Side-chain substitutions in an antibody against a GAF domain-containing protein

The target, a GAF domain-containing protein from Microbacteriaceae: MGMTHTIRPSDPRLSRDRVLATDADMHELIELLLERANQRQVWLFVFDDAQRVVGPLMPMDDFPESPDGLVETDDLGLVSVPHVFVDRAGMVCEVLGAASIALVWERRGSEKFTAEDRAWARALAHEATEHGPRLRAQFVLHDTGLRQLTPDDYA

The starting antibody Fv, heavy and light chains: VH: EVQLVESGAEVVKPGASVKMSCKASGYTFTDDDMHWIKQTPGQGLEWIGAIETENGKKSYTQKFKVKATLTSDKSSSTAYMQLSSLTSEDSAVYFCARSSEKRRLLTGYWGQGTSVTVSS VL: DIVMTQSPASLTVSLGQRATISCRASKSSPLLLNFFVHWYQQRPGQPPKLLIYLGSVLKSGVPARFNGSGSGTDFTLNIHPVEEEDAATYYCQHKTRYLTTFGSGTKLEIK

A model of the two together, with the target as the first chain:
Amino acid sequence: MGMTHTIRPSDPRLSRDRVLATDADMHELIELLLERANQRQVWLFVFDDAQRVVGPLMPMDDFPESPDGLVETDDLGLVSVPHVFVDRAGMVCEVLGAASIALVWERRGSEKFTAEDRAWARALAHEATEHGPRLRAQFVLHDTGLRQLTPDDYA
Amino acid sequence: EVQLVESGAEVVKPGASVKMSCKASGYTFTDDDMHWIKQTPGQGLEWIGAIETENGKKSYTQKFKVKATLTSDKSSSTAYMQLSSLTSEDSAVYFCARSSEKRRLLTGYWGQGTSVTVSS
Amino acid sequence: DIVMTQSPASLTVSLGQRATISCRASKSSPLLLNFFVHWYQQRPGQPPKLLIYLGSVLKSGVPARFNGSGSGTDFTLNIHPVEEEDAATYYCQHKTRYLTTFGSGTKLEIK
Repeated sequence: MGMTHTIRPSDPRLSRDRVLATDADMHELIELLLERANQRQVWLFVFDDAQRVVGPLMPMDDFPESPDGLVETDDLGLVSVPHVFVDRAGMVCEVLGAASIALVWERRGSEKFTAEDRAWARALAHEATEHGPRLRAQFVLHDTGLRQLTPDDYA
Repeated sequence: EVQLVESGAEVVKPGASVKMSCKASGYTFTDDDMHWIKQTPGQGLEWIGAIETENGKKSYTQKFKVKATLTSDKSSSTAYMQLSSLTSEDSAVYFCARSSEKRRLLTGYWGQGTSVTVSS
Repeated sequence: DIVMTQSPASLTVSLGQRATISCRASKSSPLLLNFFVHWYQQRPGQPPKLLIYLGSVLKSGVPARFNGSGSGTDFTLNIHPVEEEDAATYYCQHKTRYLTTFGSGTKLEIK
């Protein structure tokens, strides 16, 4: 019985029925679930058309340091990792009947955005616009909390 | 409810062809892809291919590209698979399957299977 | 093409114990590979039934004693405690939008 991604069901702020209508709502829920950074990984959060979180917690730790390279895939050919990510996020949305996503970039460090944070956020925002599900928000989870990346932060 | 009803068992000679059907009911036929899966004792499940019922686009495993032909008929909500140049290795149970409640990426509804026996 | 290799081919487990079934992908894919691995149960004379999707999500009506997990190229189905009705053949599946590959199957027997 693992405790690393455990939701505390008794806390009403963590209810699966909670409507997350605003960026602040998402910020609160995500920070309660994830708390603070303890490794390098990215989290996919998926929302239904009523803006409620659906599906399991989905961390992924196997992405490169830079979004710029290409990777060979069996189904998409030779494409960038951001392209693969957005395609796979779209597939998760199809399976779950979901409408939109948010991303959380977990890494050790301070609340100050790094060049890596900005590059990944820009790449994912671009790919989501081109062919992905609606991207509601992106965040960095750092040593002491959660900070939202806005388009101005990575433009 | 959702049902996939496959055509009856076939006993055929080597070298012949067989065409089997999968009639769908209980959902909008063109909303989901139809998949075909071969099952033999000892080899388990092998995915043959799928047809996108809305547009007729087909995908096949390389092993089956020559062996199998997938078609569908929107007006009768029926998918078909034809197997050609039959050998004893084609003796199997063949299932049709569609996506489960979460659409086209899960095969949660399966027909009862069509048994094909190739006998000389 | 990704090949899914299952082990063991056959497994006998005492009632109430843990059954562990493994599935290995022949190569990794960046991001989310473990979320496109699904598990099926097939009882004799029946078509396969979906048990677990997105790596770890139980299909409606599947008992909590079934658990799916995995990382990298290695995926696991655990059944604990094993019950009489669990005697069946289990298949893993990797599924993309256009292609699907099944593992070779694991037959579970209860003693």

The site includes the target's helical residues between Val81 and Leu96, a loop from Gly55 to Asp62, and the acidic pair Asp74 and Asp75. Numbering is sequential along each chain. Every structure and binding outcome here is computed rather than measured. Each design is compared with the baseline, the best design so far, which is replaced only by an improvement.

Should light-chain Phe35 to Tyr, in CDR-L1, be avoided?

Result: No, it boosts predicted binding and becomes the baseline. Both rings lie against the target's Met58, but tyrosine adds a hydrogen bond to the backbone of Pro59, which probably explains the gain.

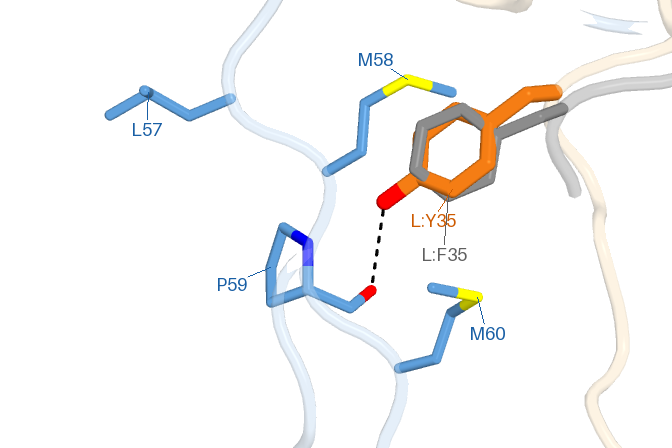
Light-chain Phe35 to Tyr near target Met58 and Pro59, with the old side chain gray, the new one orange and target residues blue. The close-ups each come from a single predicted structure, whose polar contacts are dashed; the text goes by what most predictions agree on, which may be fewer bonds.

Assess whether heavy-chain Arg103 to Gln, in CDR-H3, damages modelled binding.

Result: It doesn't; predicted binding is stable. Arginine touches the target's Val95 and Leu96, while glutamine keeps only Val95. Neither the charge nor the extra reach seems essential.

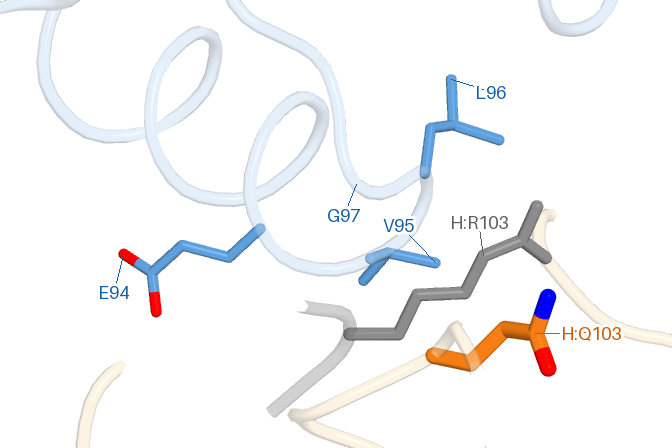
Heavy-chain Arg103 to Gln beside target Val95 and Leu96.

Which better describes the heavy-chain Arg103 to Lys variant: a stronger predicted binder than the baseline, or a weaker one?

Result: Neither; it is expected to bind equivalently. Lysine stays on the target's Val95 and trades Leu96 for Glu94, without forming a salt bridge. Arg103 remains.

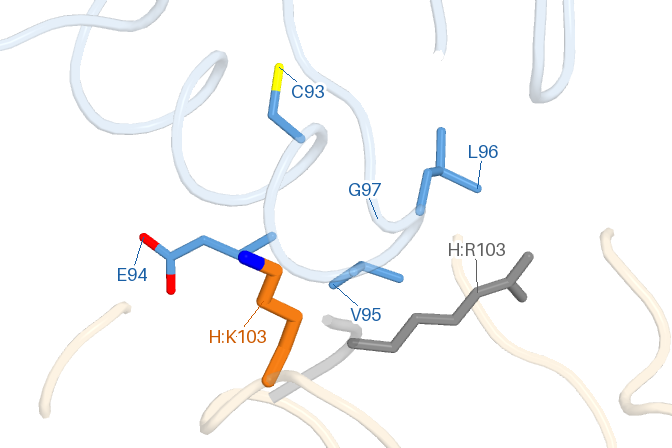
Heavy-chain Arg103 to Lys beside target Glu94, Val95 and Leu96.

Classify the variant combining light-chain Tyr35 to Arg and Arg97 to Gly, in CDR-L3, as affinity-enhancing, affinity-reducing or neutral in the model.

Result: Affinity-reducing, by prediction. Arg35 touches the target's Pro56 and Met58 but loses the Pro59 hydrogen bond. Glycine gives up Arg97's salt bridges to target Asp87 and Glu94 and its contact with Met91. The antibody shifts, and its new contacts apparently fail to compensate. Either substitution could be responsible.

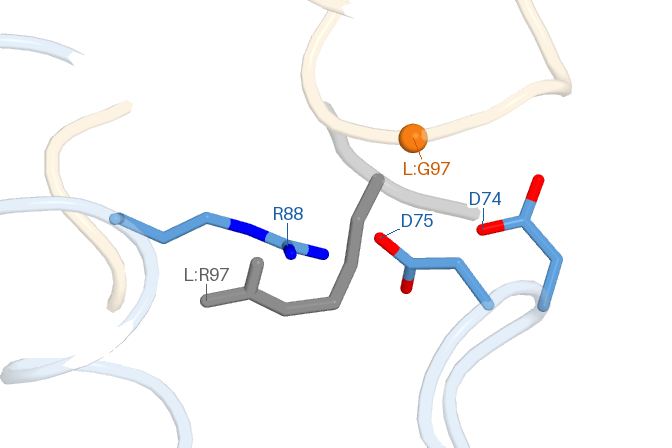
Light-chain Arg97 to Gly near target Asp74, Asp75 and Arg88, with the old binder laid onto the new pose.

Should light-chain Tyr35 to Asn be avoided?

Result: Yes, predicted binding drops. Asparagine can form hydrogen bonds but seems too short to do so here. It makes no lasting contact, whereas tyrosine reaches the target's Met58 and Pro59.

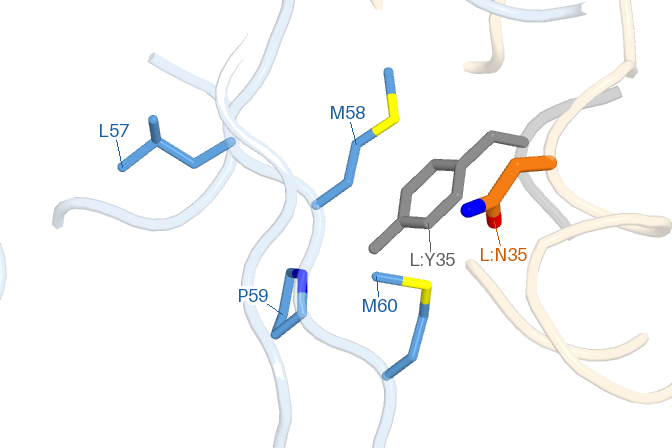
Light-chain Tyr35 to Asn near target Met58 and Pro59.

Assess whether light-chain Leu31 to Tyr, in CDR-L1, damages modelled binding.

Result: It doesn't; predicted binding improves, and Tyr31 joins the baseline. Like leucine, tyrosine touches the target's Val81 and Asp62 and keeps a backbone hydrogen bond to the latter. It exchanges target Phe85 for Met60 and Val84, while light-chain Leu32 picks up Phe85. Together they may cover this hydrophobic patch more fully.

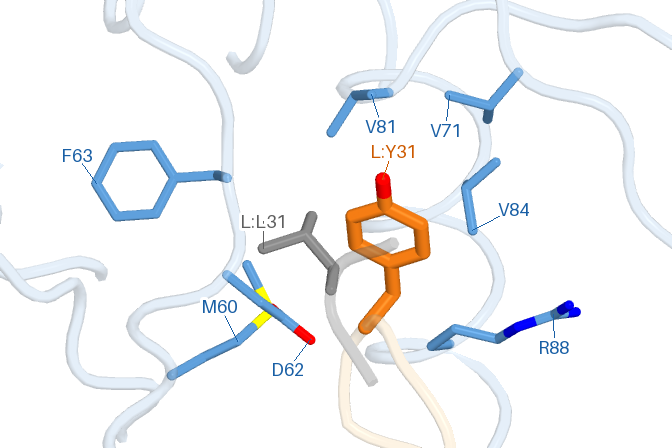
Light-chain Leu31 to Tyr among target Met60, Asp62, Val81 and Val84.

Which better describes the light-chain Tyr98 to Trp variant, in CDR-L3: a stronger predicted binder than the baseline, or a weaker one?

Result: A stronger predicted binder, so Trp98 is carried forward. Tyrosine rests against the target's Asp75, while tryptophan spans Asp74 as well. The broader ring plausibly buries more of this loop.

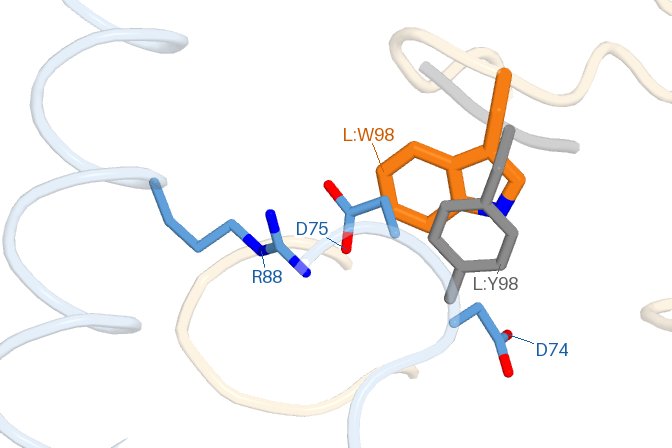
Light-chain Tyr98 to Trp beside target Asp74 and Asp75.

Classify the light-chain Leu32 to Pro variant as affinity-enhancing, affinity-reducing or neutral in the model.

Result: Strongly affinity-reducing, by prediction. Leucine nestles among the target's Met60, Phe85 and Arg88; proline retains only Met60. Light-chain Tyr31 and Leu33 lose contacts too, suggesting that proline both underfills the space and disturbs CDR-L1.

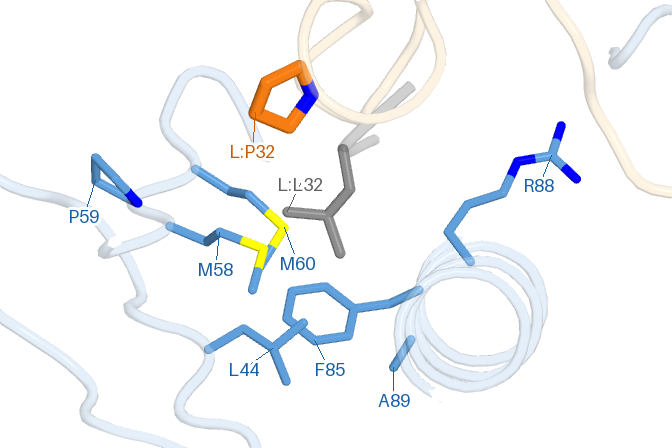
Light-chain Leu32 to Pro near target Met60, Phe85 and Arg88.

Should light-chain Tyr35 to Asp be avoided?

Result: Yes, predicted binding drops sharply. Like asparagine, aspartate loses hold of the target's Met58 and Pro59. Placing a charge near this nonpolar surface may add a further cost.

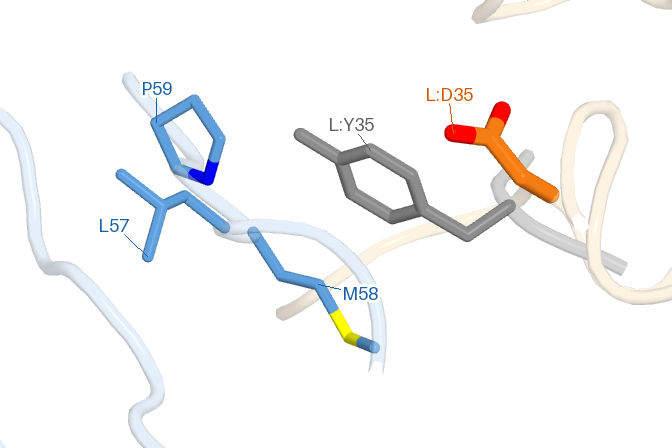
Light-chain Tyr35 to Asp near target Met58 and Pro59.

Assess whether light-chain Tyr31 to Phe damages modelled binding.

Result: It does; predicted binding suffers greatly. Both rings touch the target's Met60, Val81 and Val84, and the missing hydroxyl has no identified partner. Elsewhere, light-chain Arg97 and Trp98 let go of target Asp75, while Arg97 gains Glu94. These contacts do not clearly explain so large a loss.

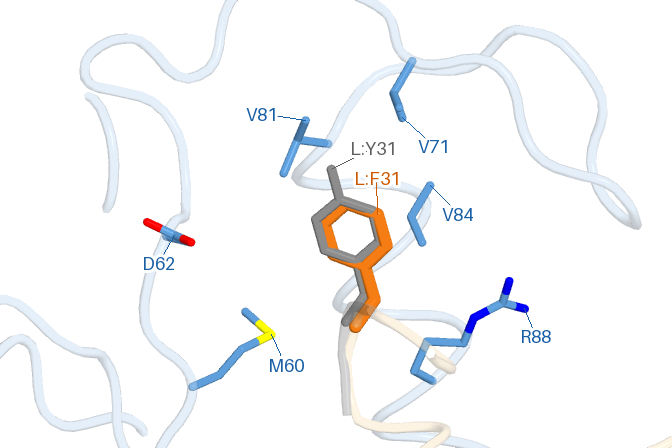
Light-chain Tyr31 to Phe among target Met60, Val81 and Val84.

Which better describes the variant combining heavy-chain Arg103 to Thr and light-chain Arg97 to Lys: a stronger predicted binder than the baseline, or a weaker one?

Result: Neither; modelled binding is equivalent, and both arginines stay. Thr103 keeps the target's Val95 and adds a hydrogen bond to Glu94. Lys97 preserves the salt bridge to target Asp87 and the Met91 contact, losing a bridge to Asp75 but also an unfavorable approach to positively charged Arg88. Gains and losses may cancel.

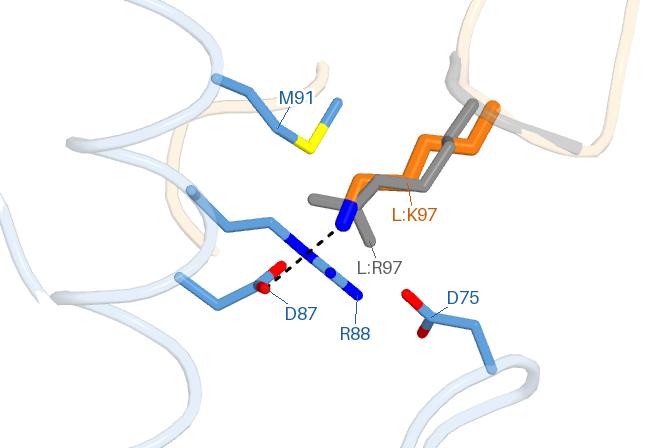
Light-chain Arg97 to Lys near target Asp75, Asp87, Arg88 and Met91.

Classify the light-chain Leu32 to Val variant as affinity-enhancing, affinity-reducing or neutral in the model.

Result: Markedly affinity-reducing, by prediction. The shorter valine keeps the target's Phe85 and Arg88 but misses Met60. Proline kept the opposite side, so leucine's value probably lies in bridging the target's loop and helix.

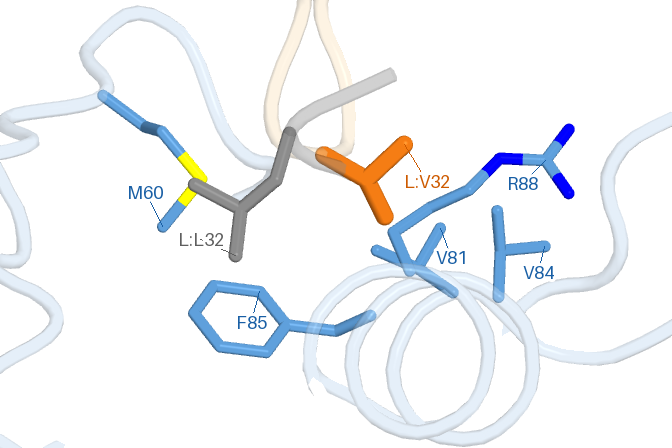
Light-chain Leu32 to Val near target Met60, Phe85 and Arg88, with the old binder laid onto the new pose.

Should heavy-chain Arg103 to Asn be avoided?

Result: Not necessarily; it is predicted to be neutral, and the baseline stands. Asparagine touches the target's Val95 just as arginine does. Every residue tried here keeps that contact, which may explain the tolerance.

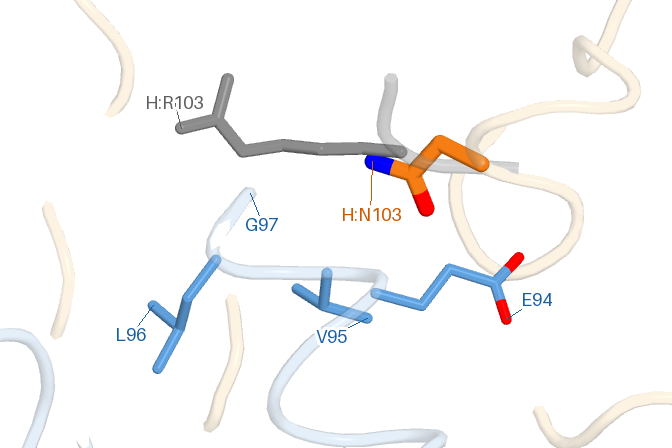
Heavy-chain Arg103 to Asn beside target Val95.

Assess whether light-chain Leu54 to Val, in CDR-L2, damages modelled binding.

Result: It does; predicted binding falls steeply. Both residues meet the target's Pro56, Val95 and Leu96, so the contacts alone do not explain it. Valine, shorter and branched nearer the backbone, may fit them less snugly.

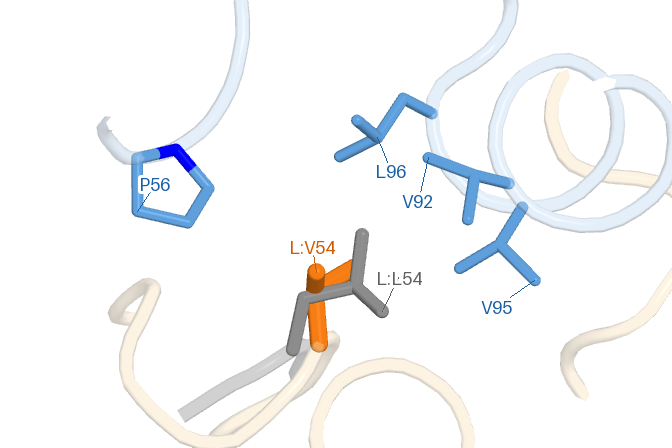
Light-chain Leu54 to Val among target Pro56, Val95 and Leu96.

Which better describes the variant combining heavy-chain Leu105 to Val and light-chain Leu33 to Gly: a stronger predicted binder than the baseline, or a weaker one?

Result: A much weaker predicted binder. In CDR-H3, Leu105 covers the target's Met91, Glu94 and Val95, but valine reaches only Val95. In CDR-L1, Leu33 lies against target Arg88 and Met91, whereas glycine merely grazes Arg88. Uncovering Met91 from both sides is a likely cause, though the two effects cannot be separated.

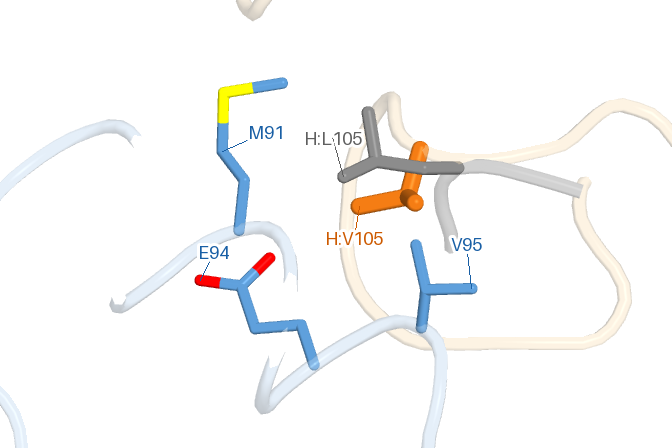
Heavy-chain Leu105 to Val beside target Met91, Glu94 and Val95.

Classify the light-chain Tyr31 to Asp variant as affinity-enhancing, affinity-reducing or neutral in the model.

Result: Affinity-reducing, by prediction. Aspartate keeps the target's Val84 and forms a salt bridge with Arg88, but abandons Met60 and Val81. The charge pair apparently cannot replace tyrosine's fit, although phenylalanine's larger loss shows that packing is not the whole story.

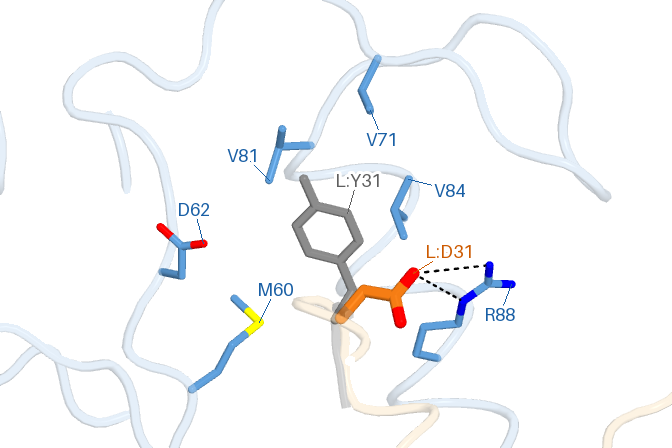
Light-chain Tyr31 to Asp near target Met60, Val81, Val84 and Arg88.

Should the combination of light-chain Ser29 to Leu and Phe36 to Leu, both in CDR-L1, be avoided?

Result: No, it boosts predicted binding, and both are kept. Position 29 has no stable target contact before or after. Leu36 retains the target's Met91 and Val92 but releases Val95. Meanwhile, heavy-chain Lys102 gains a salt bridge to target Asp49, and heavy-chain Arg104 a backbone hydrogen bond to Glu94. CDR-H3 may be settling more favorably, but neither substitution can be credited alone.

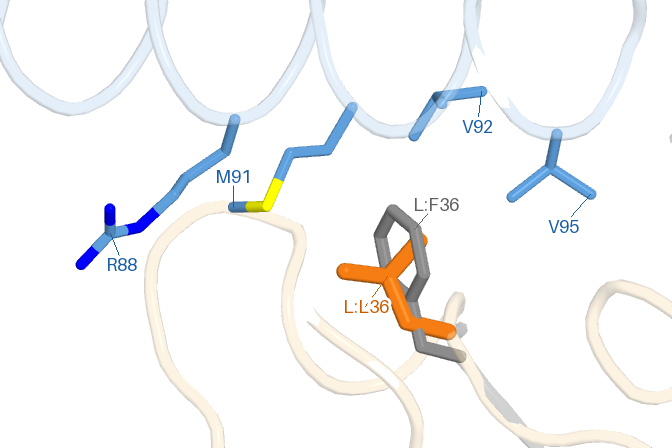
Light-chain Phe36 to Leu beside target Met91, Val92 and Val95.

This design is the best overall, with a confidently modelled interface and far better predicted binding than the start. It carries light-chain Leu29, Tyr31, Tyr35, Leu36 and Trp98.

Its sequences: VH: EVQLVESGAEVVKPGASVKMSCKASGYTFTDDDMHWIKQTPGQGLEWIGAIETENGKKSYTQKFKVKATLTSDKSSSTAYMQLSSLTSEDSAVYFCARSSEKRRLLTGYWGQGTSVTVSS VL: DIVMTQSPASLTVSLGQRATISCRASKSLPYLLNYLVHWYQQRPGQPPKLLIYLGSVLKSGVPARFNGSGSGTDFTLNIHPVEEEDAATYYCQHKTRWLTTFGSGTKLEIK

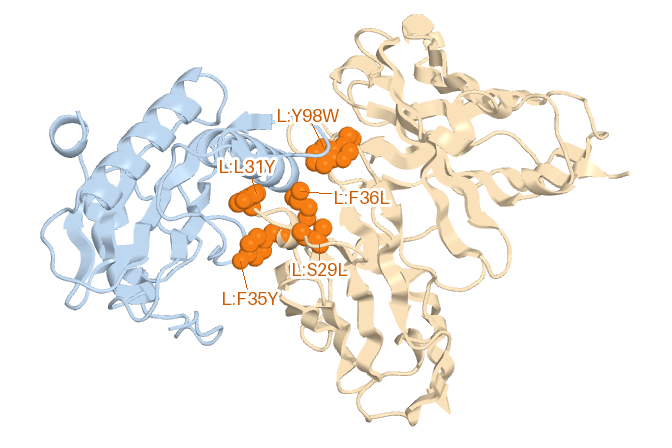
The final complex, with the target pale blue, the binder pale orange and side chains that differ from the start as orange spheres.

The predictions favor a binder that covers the target's hydrophobic patches with well-fitted side chains. On the light chain, that means tyrosine at 31 over target Met60, Val81 and Val84, and leucine at 32 between Met60 and Phe85. Position 35 favors tyrosine, reaching target Met58 and the Pro59 backbone; 54 favors leucine against Pro56, Val95 and Leu96; and 98 favors tryptophan beside Asp75.

Evidence from paired substitutions is less certain, but supports a positive residue at light-chain 97 facing target Asp87, leucines at light-chain 33 and heavy-chain 105 along the helix, and the light-chain Leu29 and Leu36 pair. Heavy-chain 103 tolerates varied polar side chains. The predictions argue against short polar residues at light-chain 35, aspartate or phenylalanine at 31, and shortening the leucines at 32 and 54, even when the change looks conservative.